Nanobody variants against ribosomal protein bL21

The target is large ribosomal subunit protein bL21 from Chloroflexota.

Target sequence: MNSFAIVQTGGKQYRVHEGDTIRVESIEGDEGDTVTLKSVKLVSLNGETSVGTPEVEGAEVQAEVVNKGKGKKIVVFKYKAKTRYRRKNGHRQNFTDLRITDISLGESPN

Starting nanobody, numbered sequentially along the chain: QVQLVESGGGPVEAGGSLRLSCAASGRTSSINFMAWFRQAPGKEREFLSVLYWSIGLISIADSVKGRFTMSRDPAKITVYLQMNGLKPEDTAVYYCAAGRGRLRLSRNIEDEMDDWGQGTQVTVSS

Predicted structure:
């Protein structure tokens, strides 16, 4: 079955299919853990699409955490007060790598 | 718990059309999705289409896309399979099925079905 979903996490959207690996803003969970992404904006199944308003009811994406870490150092734009909040060399955006294991449509809400 | 009854099958000439119906009764509030399958003599059962109830999402198998369409009656737990341009190779027993759990798109969809109808015979003559 040819399917994909659009999930939102960390303020970004990702088009995913089973077997994809995506790098997202760090989320709860350790390597090996299974996580469920519930902010699903679109599901496509064999070319038929359901678009959320704002989310597709009952849709979930399952993933396994395969890596976590810190990304490349970024240059933080500093506004006047920045120097007082610990300008930190080595500050990096944390990431989580997720391997998508399934897209599922759930039962009706309780 | 759920009873599924297919109807609308029968003989039809090649190029013709049939509309199959599947009416659900019993504990129909537990149904999350309904599907159509078929099984030709000597072949494995083939997925044709599925409808996920809460959002009305319908998917049709590529082998019949463009000829078959699935629909539902918004007032009852009833689904239809409109079959156009029928060919002799469409001759099969057509089954309605229903599932109560989550529809997992990575899994074999046949294994997700909890209830099955008895089937209705469609015979397409040359």
């Amino acid at each position: 079955m040819n399917s994909f979903a659009i999930v939102q996490t960390g303020g970004k959207q990702y088009r995913v299919h089973e077997g994809d690996t995506i790098r997202v803003e760090s989320i709860e969970g350790d390597e090996g853990d299974t996580v469920t992404l519930k902010s699903v904006k679109l599901v496509s199944l064999n070319g038929e699409t359901s678009v959320g308003t704002p989310e597709v009811e009952g849709a979930e994406v399952q993933a396994e955490v395969v890596n976590k870490g810190k990304g490349k150092k970024i240059v933080v734009f500093k506004y006047k007060a920045k120097t007082r909040y610990r300008r930190k060399n080595g500050h990096r955006q944390n990431f989580t790598d997720l391997r998508i294991t399934d897209i599922s449509l759930g039962e009706s809400p309780n | 718990q759920v009873q599924l009854v297919e109807s609308g099958g029968g003989p039809v000439e090649a190029g013709g059309s049939l509309r199959l119906s599947c009416a659900a009764s019993g504990r129909t509030s537990s149904i999350n999705f309904m599907a159509w399958f078929r099984q030709a003599p000597g072949k494995e059962r083939e997925f044709l289409s599925v409808l996920y109830w809460s959002i009305g999402l319908i998917s049709i198998a590529d082998s019949v896309k463009g000829r078959f369409t699935m629909s539902r009656d918004p007032a009852k737990i009833t689904v239809y399979l409109q079959m156009n341009g029928l060919k002799p190779e469409d001759t099969a027993v057509y089954y309605c099925a229903a599932g109560r759990g989550r529809l997992r798109l990575s899994r074999n969809i046949e294994d997700e079905m909890d209830d099955w109808g008895q089937g209705t015979q469609v015979t397409v003559s040359s």

All structures and outcomes here are computed, not measured: each effect comes from comparing predicted interfaces.

1. Should N32Y be made, recognition of the target is predicted to deteriorate. In CDR1, N32 rests against target E107 and hydrogen-bonds to the backbone of target S108. Tyrosine keeps only the E107 contact, and binder Y52 loses its bond to the target G106 backbone. The ring may be too bulky beside this loop.

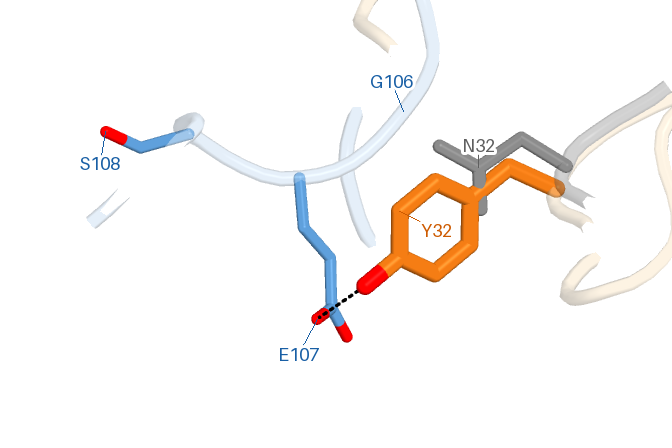
N32Y is shown with the old side chain in gray, the new one in orange, and target G106, E107 and S108 in blue. Here and below, any dashes link polar atoms that lie close in one sampled model; the discussion ignores those that don't recur across predictions.

2. Variant I58V/L105V has lower predicted affinity than the running best, still the starting design. CDR2 position 58 only grazes target E48 either way. In CDR3, valine retains leucine's contacts with target S3, L45 and I103, but its backbone no longer bonds to target D102. The shorter side chain may seat the loop less well, though neither mutation is tested alone.

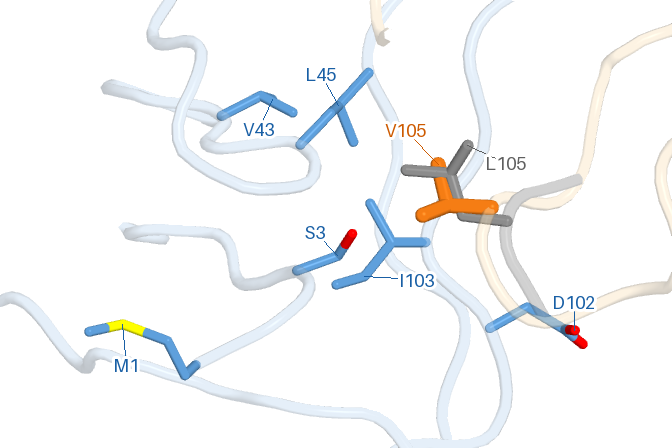
L105V is shown with target S3, L45, D102 and I103.

3. Relative to the running best, L105Y is expected to bind about the same. Tyrosine keeps leucine's contacts, reaches target F4 and L105, and hydrogen-bonds to the target S44 backbone. Meanwhile binder N32 lets go of target E107 and S108, and binder S106 of target E18, so gains and losses may cancel.

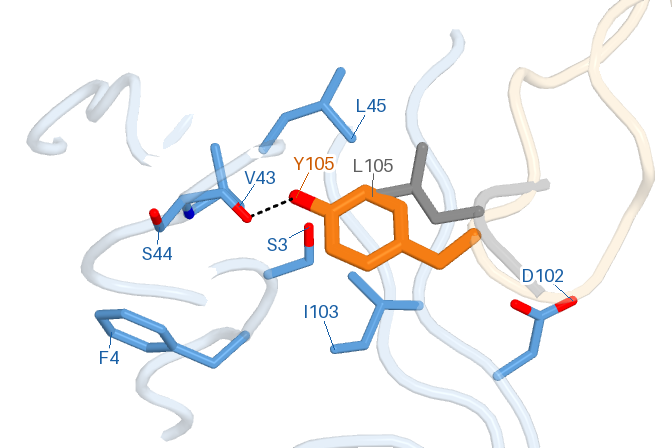
L105Y is shown with target S3, F4, S44, L45 and I103.

4. With L57N/I109W, predicted recognition deteriorates. In CDR2, L57 lies against target L45 and E48, whereas asparagine finds no lasting partner. In CDR3, tryptophan adds target L45 to isoleucine's contact with target M1. The binder also shifts, losing its N32 contacts. Removing nonpolar cover from the target strands is a plausible cost, but the larger tryptophan could also be responsible.

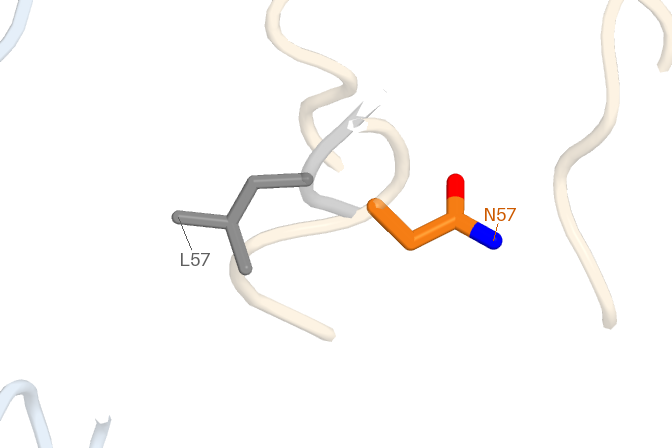
L57N is shown with the old binder laid onto the new pose.

5. Variant I55F/R102Y has far lower predicted affinity than the running best. In CDR2, I55 only brushes the target. In CDR3, R102 forms a salt bridge with target E60 and hydrogen-bonds to target G58 and S104. Losing that positive charge may matter, but the variant cannot be placed reliably, so its contacts offer no explanation.

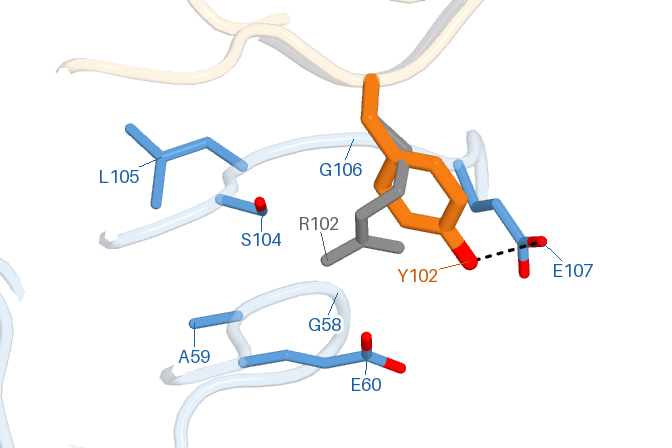
R102Y is shown with target G58, E60 and S104.

6. Relative to the running best, G56N/I109L is predicted to bind about the same. CDR2 position 56 makes no persistent contact before or after. Leucine meets target M1 as isoleucine does, consistent with an exchange of similar nonpolar side chains.

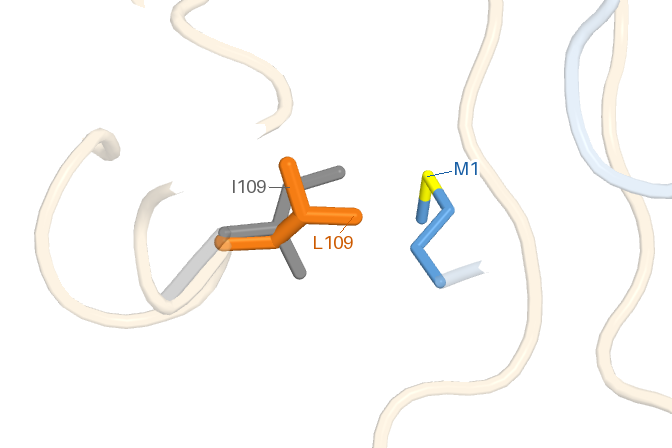
I109L is shown with target M1.

7. Should L57F be made, recognition is predicted to improve, and this variant becomes the running best. Phenylalanine keeps the contacts with target L45 and E48 and extends to T49 and S50, suggesting that a broad ring covers these strands better. Binder S59 trades its bond to target N46 for one to the target L45 backbone, and framework K65 gains a salt bridge with target E48.

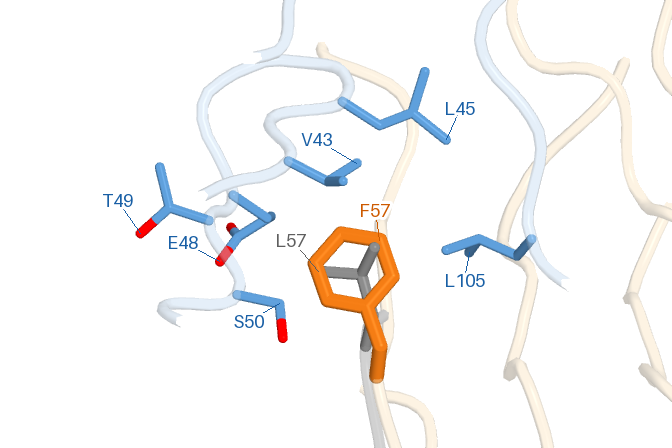
L57F is shown with target L45, E48, T49 and S50.

8. Variant Y52W/S59N, both in CDR2, has lower predicted affinity than the running best. Tryptophan keeps target L105 and gains L45, but gives up tyrosine's contact and hydrogen bond with target G106. Asparagine adds a bond to target N46 while leaving E48. Framework F47 and K65 lose their links to target M1 and N46, respectively. The cost cannot be assigned to either mutation.

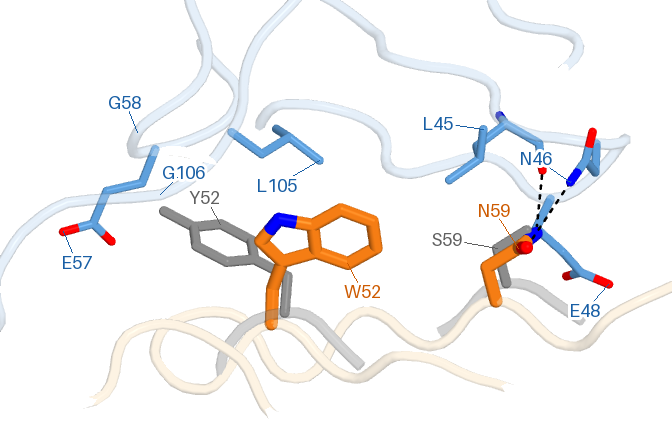
Y52W/S59N is shown with target L45, N46, L105 and G106.

9. Relative to the running best, N32K/S54K is predicted to bind better, and both mutations are carried forward. Binder N32 now only skims the target, and S54 has no stable contact. In their place, K32 lies against target E107, while K54 in CDR2 meets target E57 and forms a salt bridge with E107. Binder G101 also gains a backbone bond to target E107. Positive charge probably suits these acidic loops, though each lysine's share is unknown.

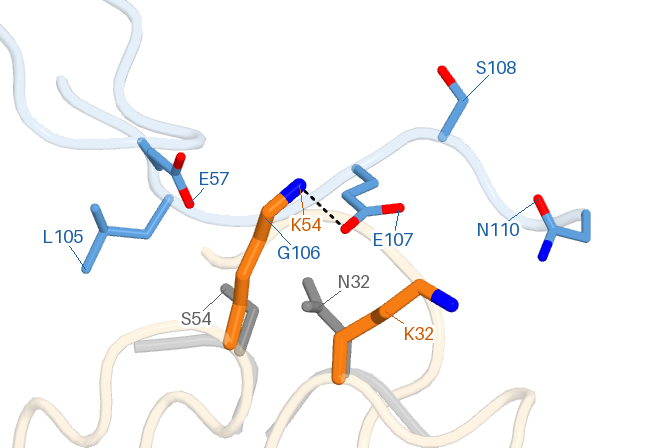
N32K/S54K is shown with target E57 and E107.

10. With F57Q/R104I, predicted recognition deteriorates sharply. The mutations remove the ring covering target L45, E48, T49, S50 and L105, along with a CDR3 arginine beside target D102. No reliable arrangement of the complex emerges, so the new contacts are unknown. As with variant 4, a polar side chain at binder position 57 may be unsuitable.

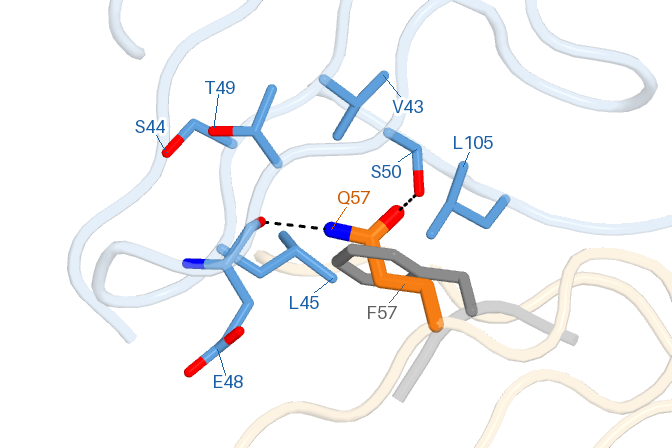
F57Q is shown with target L45, E48, T49 and S50.

11. Variant S59Q/G101R has far lower predicted affinity than the running best. Beforehand, S59 bonds to the target L45 backbone, and G101 in CDR3 pairs backbone to backbone with target E107. Longer side chains could crowd either close approach, but the variant's placement is too uncertain to tell.

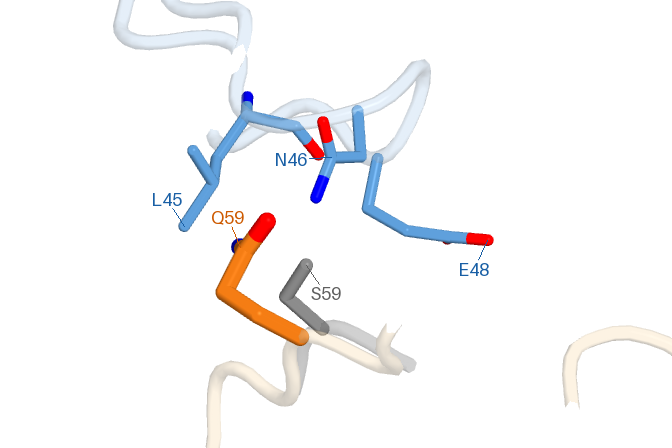
S59Q is shown with target L45, N46 and E48.

12. Relative to the running best, R107H is expected to bind about the same. The CDR3 arginine forms a salt bridge with target D102, whereas histidine makes only glancing contact with target M1, E18 and D102. That bridge therefore appears dispensable.

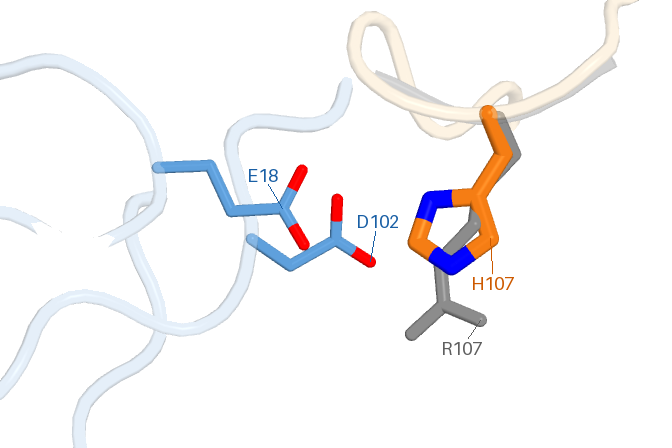
R107H is shown with target E18 and D102.

13. Should L103R be made, recognition is predicted to deteriorate. This CDR3 position keeps its backbone bond to target L105, so its own contacts do not explain the result. The effect may be indirect: despite some gains elsewhere, binder F33 loses target L105 and G106, and binder F47 loses target M1.

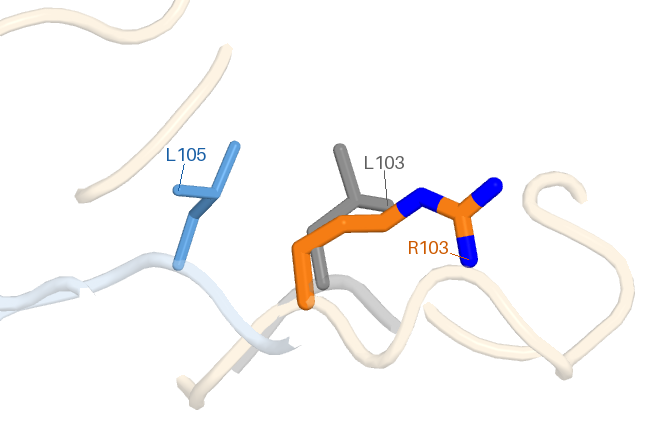
L103R is shown with target L105.

14. Variant Y52F/R102K has higher predicted affinity and becomes the running best. Phenylalanine preserves the contacts with target L105 and G106, where tyrosine has already lost its hydrogen bond. Lysine gives up arginine's salt bridge with target E60 and bonds to S104, but retains bonds to the target G58 and G106 backbones. It also reaches target S108 and pairs backbone to backbone with E107, while binder S29 and K32 gain bonds to target N110. A better fit along the target's tail may explain the pair's benefit.

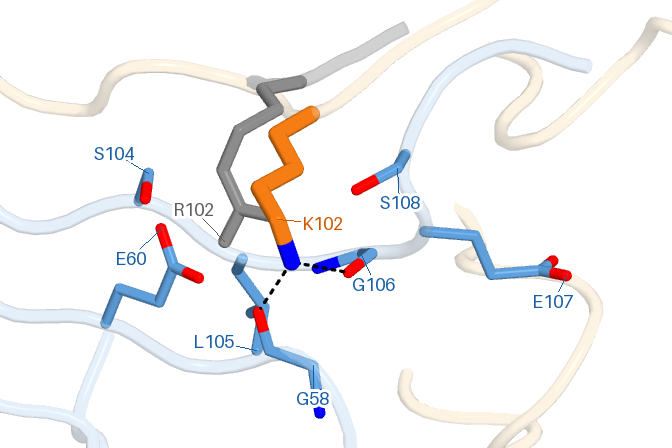
R102K is shown with target G58, E60, G106, E107 and S108.

15. Relative to the running best, R100N/R104W is predicted to bind about the same. CDR3 position 100 stays at the fringe, near target P109. Tryptophan keeps arginine's contact with target D102 and spreads over Q62, I103 and S104. Binder K102 gains a salt bridge with target E60 but loses its bonds to target G58 and G106, possibly offsetting the added surface.

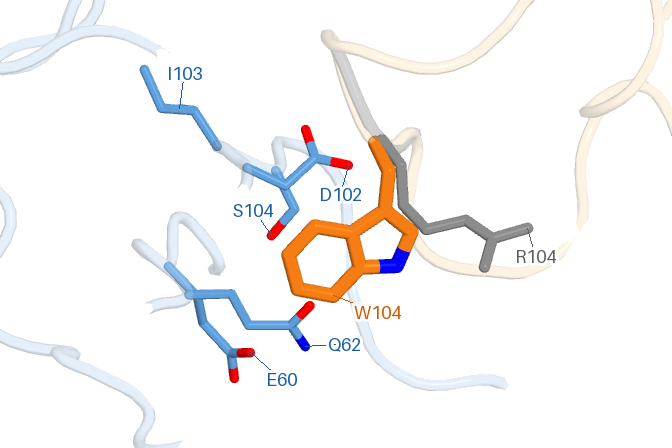
R104W is shown with target Q62, D102, I103 and S104.

16. With the double reversion K32N/K102R, predicted recognition deteriorates. Asparagine bonds to the target E107 backbone but lacks lysine's salt bridge to that residue and its bond to target N110. Arginine restores the bridge to target E60 but drops the backbone pairing with E107. Binder S29 also releases target N110. This supports a role for the tail contacts, without separating the two lysines.

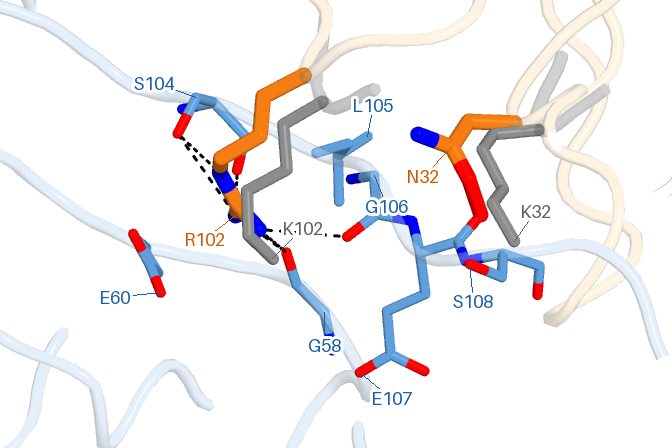
K32N/K102R is shown with target E60, G106 and E107.

17. Variant S30Q has predicted affinity similar to the running best. Serine and glutamine at this CDR1 position both just reach target N110, probably too lightly to matter.

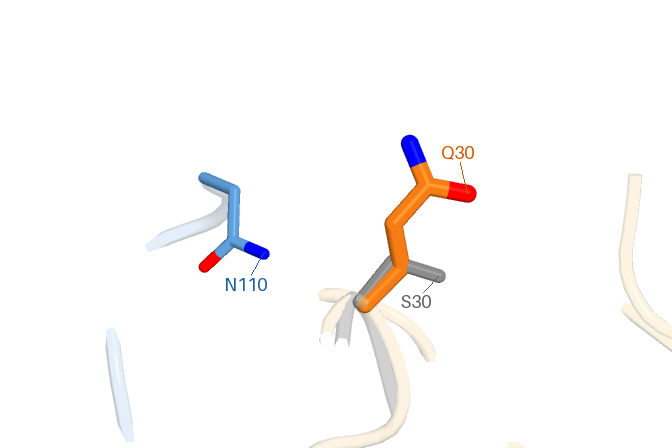
S30Q is shown with target N110.

The overall best is variant 14, which carries N32K/Y52F/S54K/L57F/R102K. Its interface is modelled with confidence, and it is predicted to bind far better than the starting design.

Final sequence: QVQLVESGGGPVEAGGSLRLSCAASGRTSSIKFMAWFRQAPGKEREFLSVLFWKIGFISIADSVKGRFTMSRDPAKITVYLQMNGLKPEDTAVYYCAAGRGKLRLSRNIEDEMDDWGQGTQVTVSS

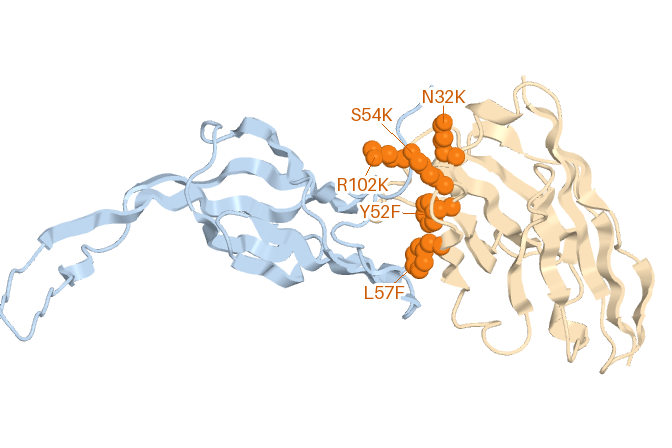
The final complex is shown with the target in pale blue, the binder in pale orange, and side chains that differ from the start as orange spheres.

The predictions favor a binder whose CDR3 residues 102 to 106 run along target T101 to E107, held by backbone hydrogen bonds. Within that stretch, they favor leucine over arginine at binder position 103 and accept leucine or tyrosine at 105. Over the target strands around L45 and S50, they favor phenylalanine at binder position 57, the only improvement traced to a single mutation, with S59 and K65 supplying polar contacts nearby. Around target E57, E60 and E107, they favor lysines at binder positions 32, 54 and 102 together with phenylalanine at 52, all supported by paired mutations.

The predictions disfavor tyrosine at binder position 32. Evidence from pairs also counsels against polar residues at 57, valine at 105, tyrosine at 102, and larger side chains at 52, 59 or 101. Extra contacts or salt bridges alone do not ensure better predicted binding, so each is best weighed against what it displaces along the target's tail.